The target is a DUF2771 domain-containing protein.

Target sequence: MTTHSVSRRRRALAAAGAVSAGLLALSACDKPTPLATVTVGTSSVHSEATCGGEGKAVETADLAGCLKDKGIESIKVDPDDTVRFGVDPEIADEGWTILMNGQPLTDSSTKTYRTVPGSVFFNAQYGASGDSTLVSIKGGEKDVTGLWSFKLKKDS

Starting binder sequence: DVRELLERMAVEIRARLSGNASARRFNVDLYSNGRVYVDVETDRGSVVVSIRSDGRIYFDRYEDDDEDDLLEVSYEELLELLRRL

Predicted complex (target, then binder):
């Protein structure tokens, strides 16, 4: 931090400078595990992978258990709103698809963000059953490299 | 400490978005595993920010389904981008 710049731009520079110095200290920390996030309106939930997530193929025999895992986060979804999916760059780089109740809903994407109309997750023609739908982000194209799962609950 | 720094950033970002008319709806979360995550709906589409526990900051503007607009930015650059939503 240069010693004399504070006197010229007191409030904004001092605040930005303190945070910038803190961020440099953070860069010495270990790389975080890849996360996926689901956002609806002003609410979000996030997940580490329920299986894999380390860029390596997950054994096929293990996949069914991953989709039934406990601790899956829930988020309420107004069917008239948009469900917004965010993935870390590490996931995007592998290619990812959205599964609905274990079945492919989308094609593969390499973007870090995509959206789906909320009504899709509660439409029986897309495989929905009842007011709660298991939605998973599947990493990888040929082989599954990870699964990030969420429960989407219909908001009345 | 890392969590305290992330908490300060979340508070500052929330305050700036609250004062920005272009931020129609927004969510600012601090995750227990050490991440500030921001999702903002604007007239021009969505903006997503992720501040990671290793200090890296990603800014993504989703205005056009065909274009990937992911940027890795400094905190000062982030605040300027959030001013210009």
């Amino acid at each position: 931090m240069t010693t004399h710049s504070v006197s010229r731009r007191r409030r904004a520079l001092a605040a930005a400078g303190a945070v910038s110095a803190g961020l440099l200290a953070l860069s010495a920390c270990d790389k975080p595990t890849p996360l996926a996030t689901v956002t609806v309106g002003t609410s979000s939930v996030h997940s580490e992978a329920t299986c894999g997530g380390e860029g390596k193929a997950v054994e096929t025999a293990d996949l069914a258990g991953c989709l039934k895992d406990k601790g899956i986060e829930s988020i309420k979804v107004d069917p008239d709103d948009t469900v917004r999916f965010g993935v870390d760059p590490e996931i995007a780089d592998e290619g990812w698809t959205i599964l609905m109740n274990g079945q492919p809903l989308t094609d593969s994407s390499t973007k870090t963000y995509r959206t789906v109309p909320g009504s899709v997750f509660f439409n029986a023609q897309y495989g929905a059953s009842g007011d709660s739908t298991l939605v998973s982000i599947k990493g990888g194209e040929k082989d599954v490299t990870g699964l990030w799962s969420f429960k989407l609950k219909k908001d009345s | 400490d890392v969590r305290e720094l992330l908490e300060r950033m979340a508070v500052e970002i929330r305050a700036r978005l609250s004062g920005n008319a272009s931020a129609r709806r927004f969510n600012v979360d601090l995750y227990s595993n050490g991440r500030v995550y921001v999702d903002v709906e604007t007239d021009r589409g969505s903006v997503v920010v992720s501040i990671r526990s290793d200090g890296r900051i990603y800014f993504d503007r989703y205005e056009d389904d065909d274009e990937d607009d992911l940027l890795e930015v400094s905190y000062e650059e982030l605040l300027e981008l959030l001013r210009r939503l």

Every structure here, and every gain, loss or tie in binding, is computed rather than measured.

The first mutant of the binder combines L5Q, R25N, D29L and D65A. L5 rests against target V19, G22 and L26, R25 touches target T42 and forms a salt bridge with target D81, D29 hydrogen-bonds to target S44, and D65 has no lasting contact. Computed binding goes down sharply, and the starting design remains the parent sequence. The mutant cannot be placed reliably on the target. Losing the charge of R25 is one plausible cause among several.

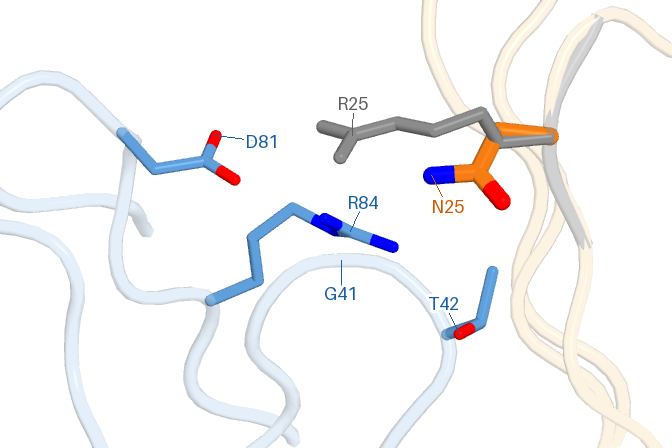
R25N overlaid on the parent's pose, with the old side chain gray, the new one orange, and target G41, T42, D81 and R84 blue. In every panel, a dashed line is a polar contact in that particular model; the discussion ignores those that don't recur across predictions.

Next come Y31Q and D65G. Y31, on strand 1, lies against target L35 and H46 and hydrogen-bonds to target T37, while D65 is a free loop residue. The pair is predicted to be harmless but brings no gain, and is not kept. Q31 preserves these contacts, so the ring seems dispensable. The binder shifts, gaining hydrogen bonds to target H46 while its first helix loses contacts.

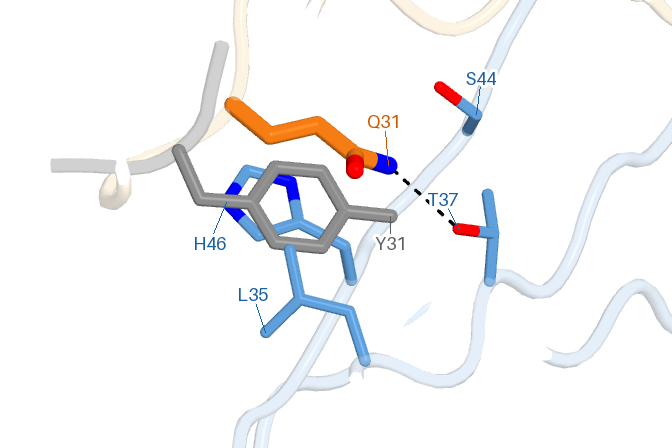
Y31Q with target L35, T37, S44 and H46.

Another mutant carries V2I, R25S, G55W and Y62E. V2 touches target L26, R25 pairs with target D81, G55 grazes target L23 and L26, and Y62 leans on target Y113. It scores far below the parent sequence and is dropped. No dependable pose emerges. Removing R25 is again a suspect, but so are the bulk at position 55 and the charge at 62.

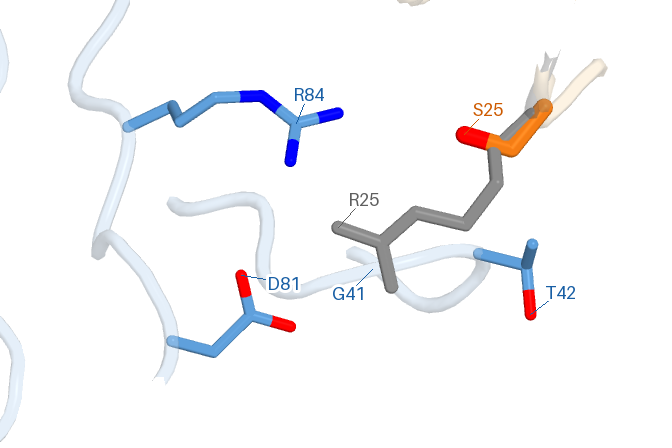
R25S overlaid on the parent's pose, near target G41, T42, D81 and R84.

Consider N27S with S50W. N27, on strand 1, contacts target T42 and S43 and hydrogen-bonds to target S44, whereas S50, on strand 3, has no regular partner. The combination is predicted to be harmful and is discarded. W50 reaches target T112 and hydrogen-bonds to target D88, but S27 retains only target T42, and binder N33 loses its bond to target E48. The lost polar contacts may outweigh what the tryptophan adds.

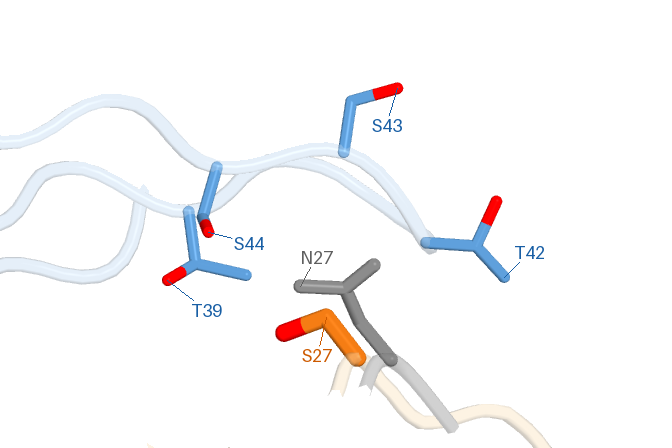
N27S with target T39, T42, S43 and S44.

D39E is a single mutation on strand 2, where the aspartate touches target T39, forms a salt bridge with target R84 and hydrogen-bonds to target Y113. Computed binding goes down steeply, so D39 stays. Glutamate keeps these partners, yet binder R25 loses target T42 and D81, and binder N27 loses its bond to target S44. The extra methylene probably nudges strand 1 out of position. Even a conservative substitution can disturb its neighbours.

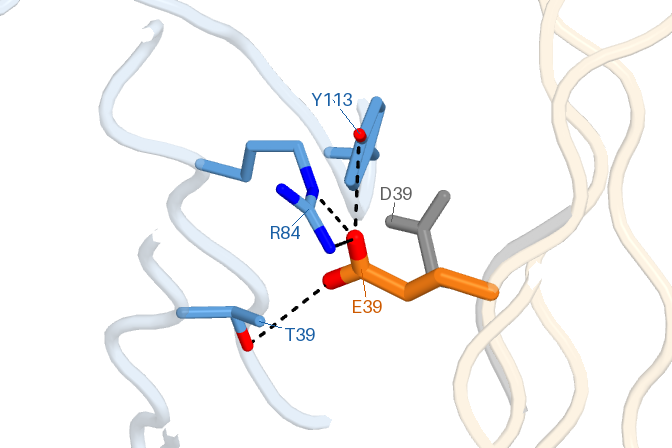
D39E with target T39, R84 and Y113, the old binder overlaid on the new pose.

Now take R52Y and Y75F. R52, on strand 3, touches target P32 and pairs with target E90, while Y75, on helix 2, rests on target V19 and L23. This mutant scores below the parent sequence and is set aside. In a shifted pose, Y52 only brushes target P89, F75 has no stable contact, and helix 1 loses contacts too. The binder seems to give up interactions without replacing them.

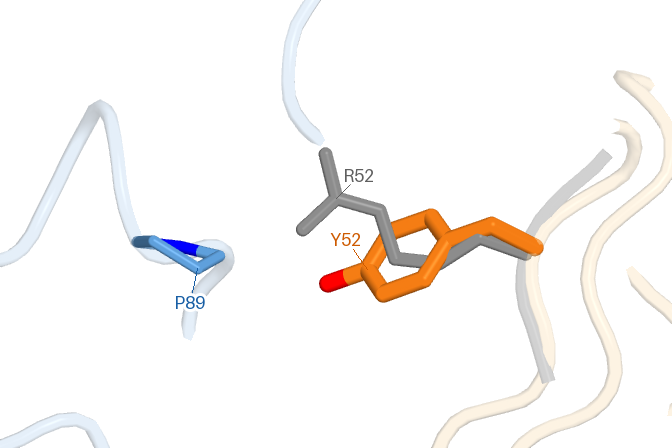
R52Y with target P89, the old binder overlaid on the new pose.

Y31Q returns, this time with D60M. Y31 contacts target L35, T37 and H46, and D60, on strand 4, hydrogen-bonds to target T112. Computed binding goes up, and this mutant becomes the parent sequence. Q31 holds the same partners, while M60 just skims target T112. The binder moves, losing helix 1 contacts as its N27 bonds to the backbone of target T42 and its D29 and S32 bond to target H46. The earlier tie involving Y31Q hints that D60M matters, but neither mutation is tested alone.

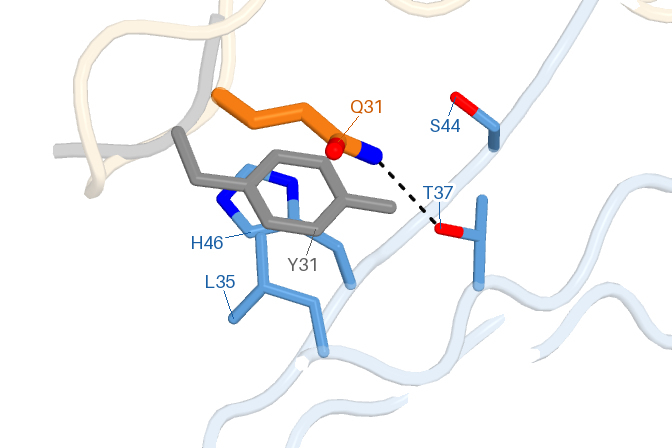
Y31Q beside target L35, T37, S44 and H46.

R52Y is then tried by itself. In the current parent sequence, R52 makes only glancing contact with target P89 and E90. The mutation is predicted to be helpful and is carried forward. The pose adjusts, and Y52 lies against target P32 and D88, hydrogen-bonding to the latter. Tyrosine plausibly suits this spot by offering both a flat surface and a hydroxyl. Its earlier appearance included Y75F and removed a salt bridge that this parent already lacks, which may explain the contrast.

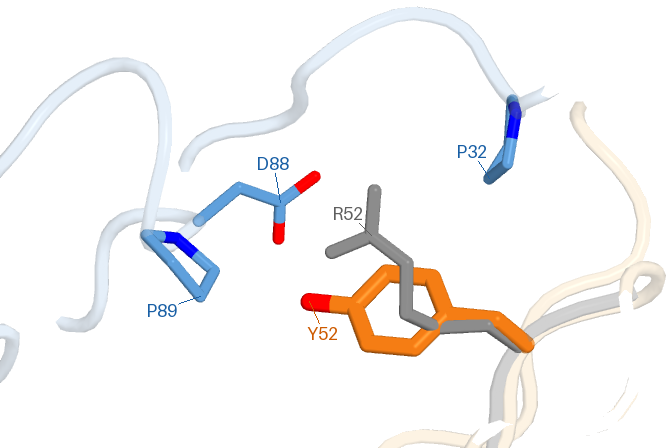
R52Y with target P32, D88 and P89, the old binder overlaid on the new pose.

The next mutant has S32L, S50W, D66E and E67G. Loop residue S32 hydrogen-bonds to target H46, S50 and D66 lack steady partners, and E67 touches target K111 and bonds to target T112 and Y113. It scores above the parent sequence and replaces it. L32 keeps the backbone bond to target H46 and settles against target L35 and H46, W50 meets target T112, E66 stays free, and G67 gives up the glutamate's bonds. With the pose shifted, binder D69 pairs with target K111 and binder L70 reaches target P89. Added nonpolar contact is a likely reason, though the credit cannot be divided.

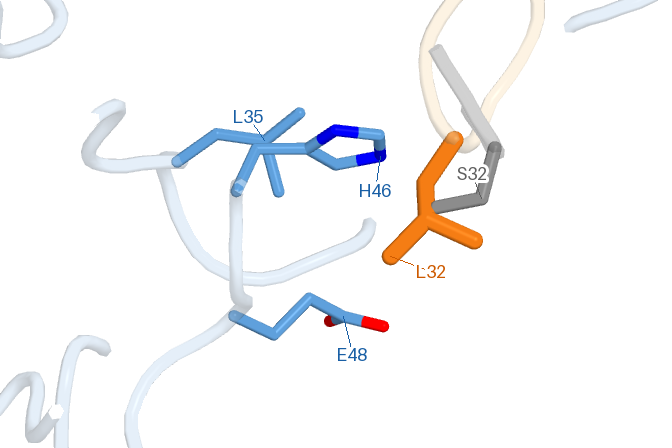
S32L with target L35, H46 and E48, the old binder overlaid on the new pose.

D29S and G67A follow. D29 hydrogen-bonds to target S44 and H46, and G67 scarcely reaches target K111. Computed binding goes up, so both join the parent sequence. S29 only grazes the aspartate's partners, A67 sits against target K111, and a shift lets binder Y62 hydrogen-bond to target T115. Alanine may steady the loop, or serine may spare the cost of burying a charge.

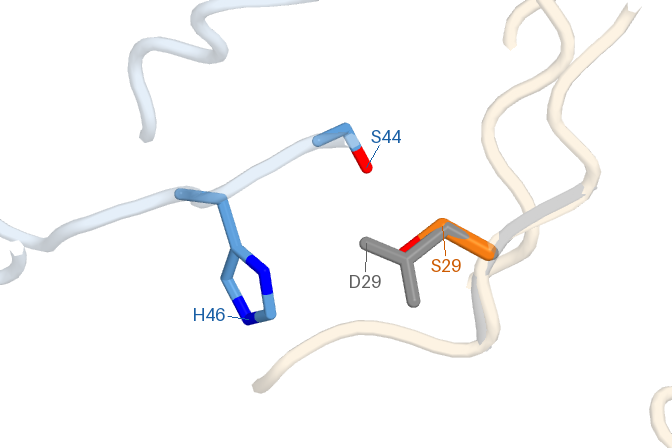
D29S with target S44 and H46, the old binder overlaid on the new pose.

D68S changes a loop residue that lightly touches target K111. It scores level with the parent sequence and is not adopted. S68 is equally peripheral. Binder E41 loses its salt bridge to target R84, suggesting that this pairing contributes little.

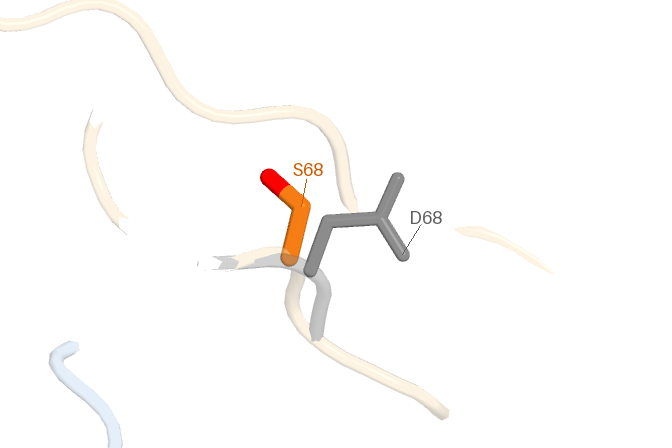
D68S, with no target residue near enough to draw.

F26V and E72D alter a strand 1 residue that skims target T42 and a loop residue without a steady partner. Computed binding is about unchanged, and the parent sequence stands. V26 still skims target T42 and D72 remains free, so both positions probably lie at the margins of the interface.

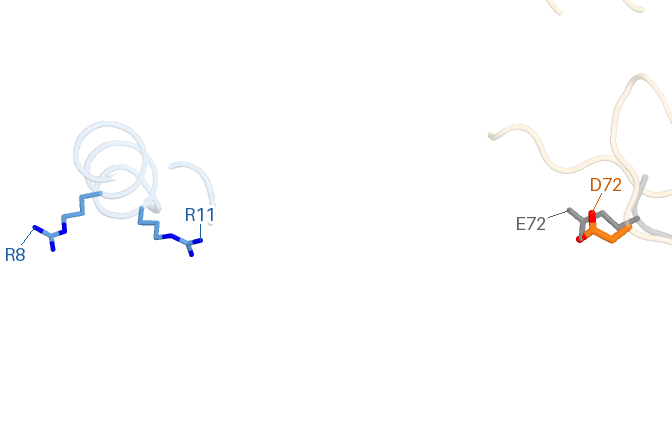
E72D with target R8 and R11.

S53P is paired with Y62A. S53 sits in a loop with no lasting contact, while Y62 spans target Y113, R114 and T115 and hydrogen-bonds to the last. The pair is predicted to be harmless, with no benefit, and is left behind. The pose shifts, P53 stays free, and A62 touches only target Y113. The tyrosine's wider reach apparently matters less than its contacts suggest.

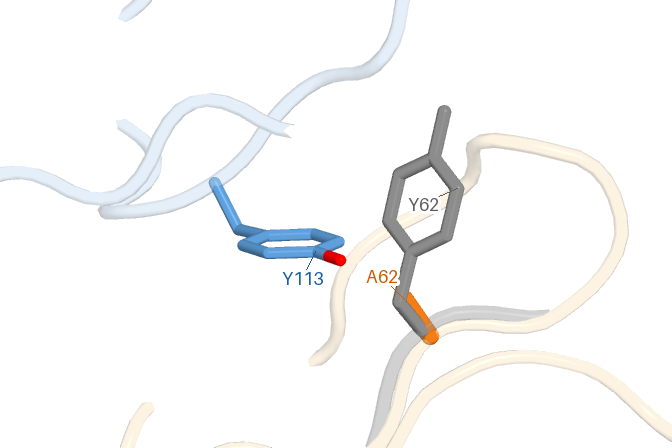
Y62A with target Y113, the old binder overlaid on the new pose.

Q31N, L32T, Y62N and L70Q come together. Q31 bonds to target T37, L32 lies against target L35, H46 and E48, Y62 covers target Y113 to T115, and L70 touches target P89 and T112. The mutant scores far below the parent sequence and is rejected. N31 loses the bond to target T37, T32 keeps only its backbone bond, N62 hardly reaches the target, and Q70 retains only target P89. As the pose moves, binder D39 also loses its bond to target Y113. Shorter or more polar side chains probably loosen several patches at once.

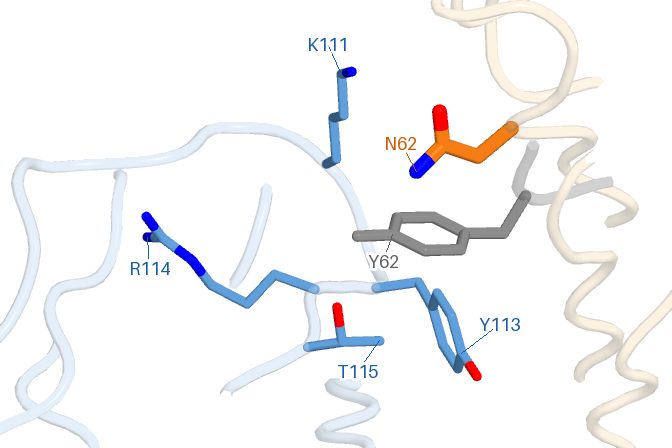
Y62N with target K111, Y113, R114 and T115.

Now consider L32I with R35E. L32 contacts target L35, H46 and E48, and R35, on strand 2, touches target L35 and forms a salt bridge with target D88. Computed binding holds about steady, and neither mutation is kept. I32 preserves the leucine's contacts, while E35 puts a negative charge near target D88. New contacts from binder W50 to the backbone of target V87 and from binder Y52 to target P89 may offset the repulsion.

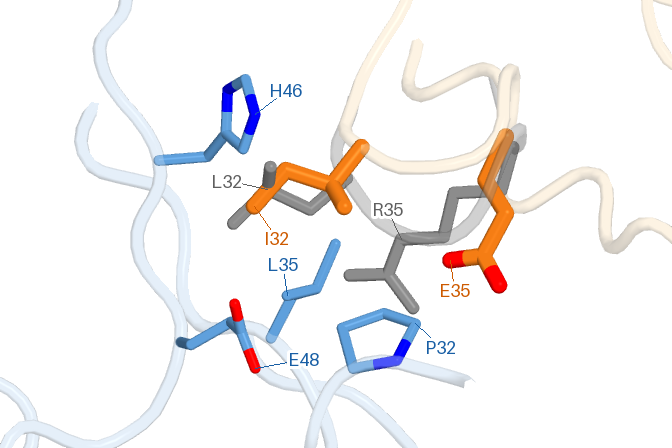
L32I and R35E with target P32, L35, H46 and E48, the old binder overlaid on the new pose.

The best design carries D29S, Y31Q, S32L, S50W, R52Y, D60M, D66E and E67A relative to the start. It scores far above the starting binder, and its interface is predicted with confidence.

Final binder sequence: DVRELLERMAVEIRARLSGNASARRFNVSLQLNGRVYVDVETDRGSVVVWIYSDGRIYFMRYEDDEADDLLEVSYEELLELLRRL

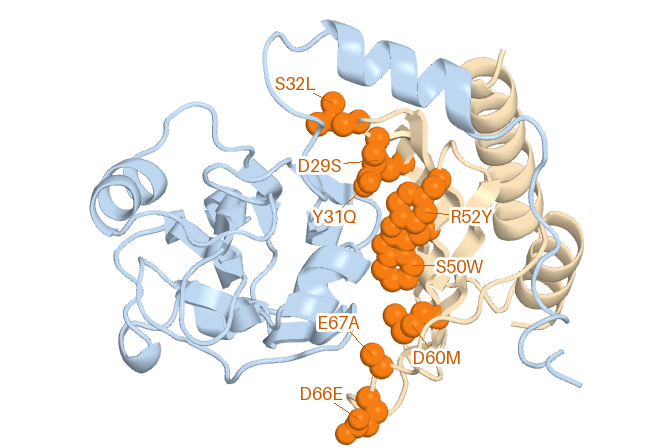
The final complex, with the target pale blue, the binder pale orange, and side chains that differ from the start as orange spheres.

The predictions favor a binder that meets this target with its strands and loops, the starting helix contacts having fallen away. At the polar centre, they prefer aspartate to glutamate at binder position 39, facing target R84 and Y113. They also appear to favor R25 opposite target D81, N27 bonding to target T42 and S44, and a side chain at 31 long enough to bond to target T37, although these positions change only alongside others.

Around that centre, the favored design has tyrosine at 52 against target D88. With less certain individual credit, it also has a branched nonpolar residue at 32 against target L35 and H46, W50 on target T112, M60 on target Y113, A67 on target K111 and L70 on target P89. The salt bridges from binder R35 and E41 and the ring of binder Y62 look optional. The predictions argue against lengthening binder D39, removing the polar contacts of binder R25 and N27, or putting shorter or more polar residues at binder positions 31, 32, 62 and 70 together.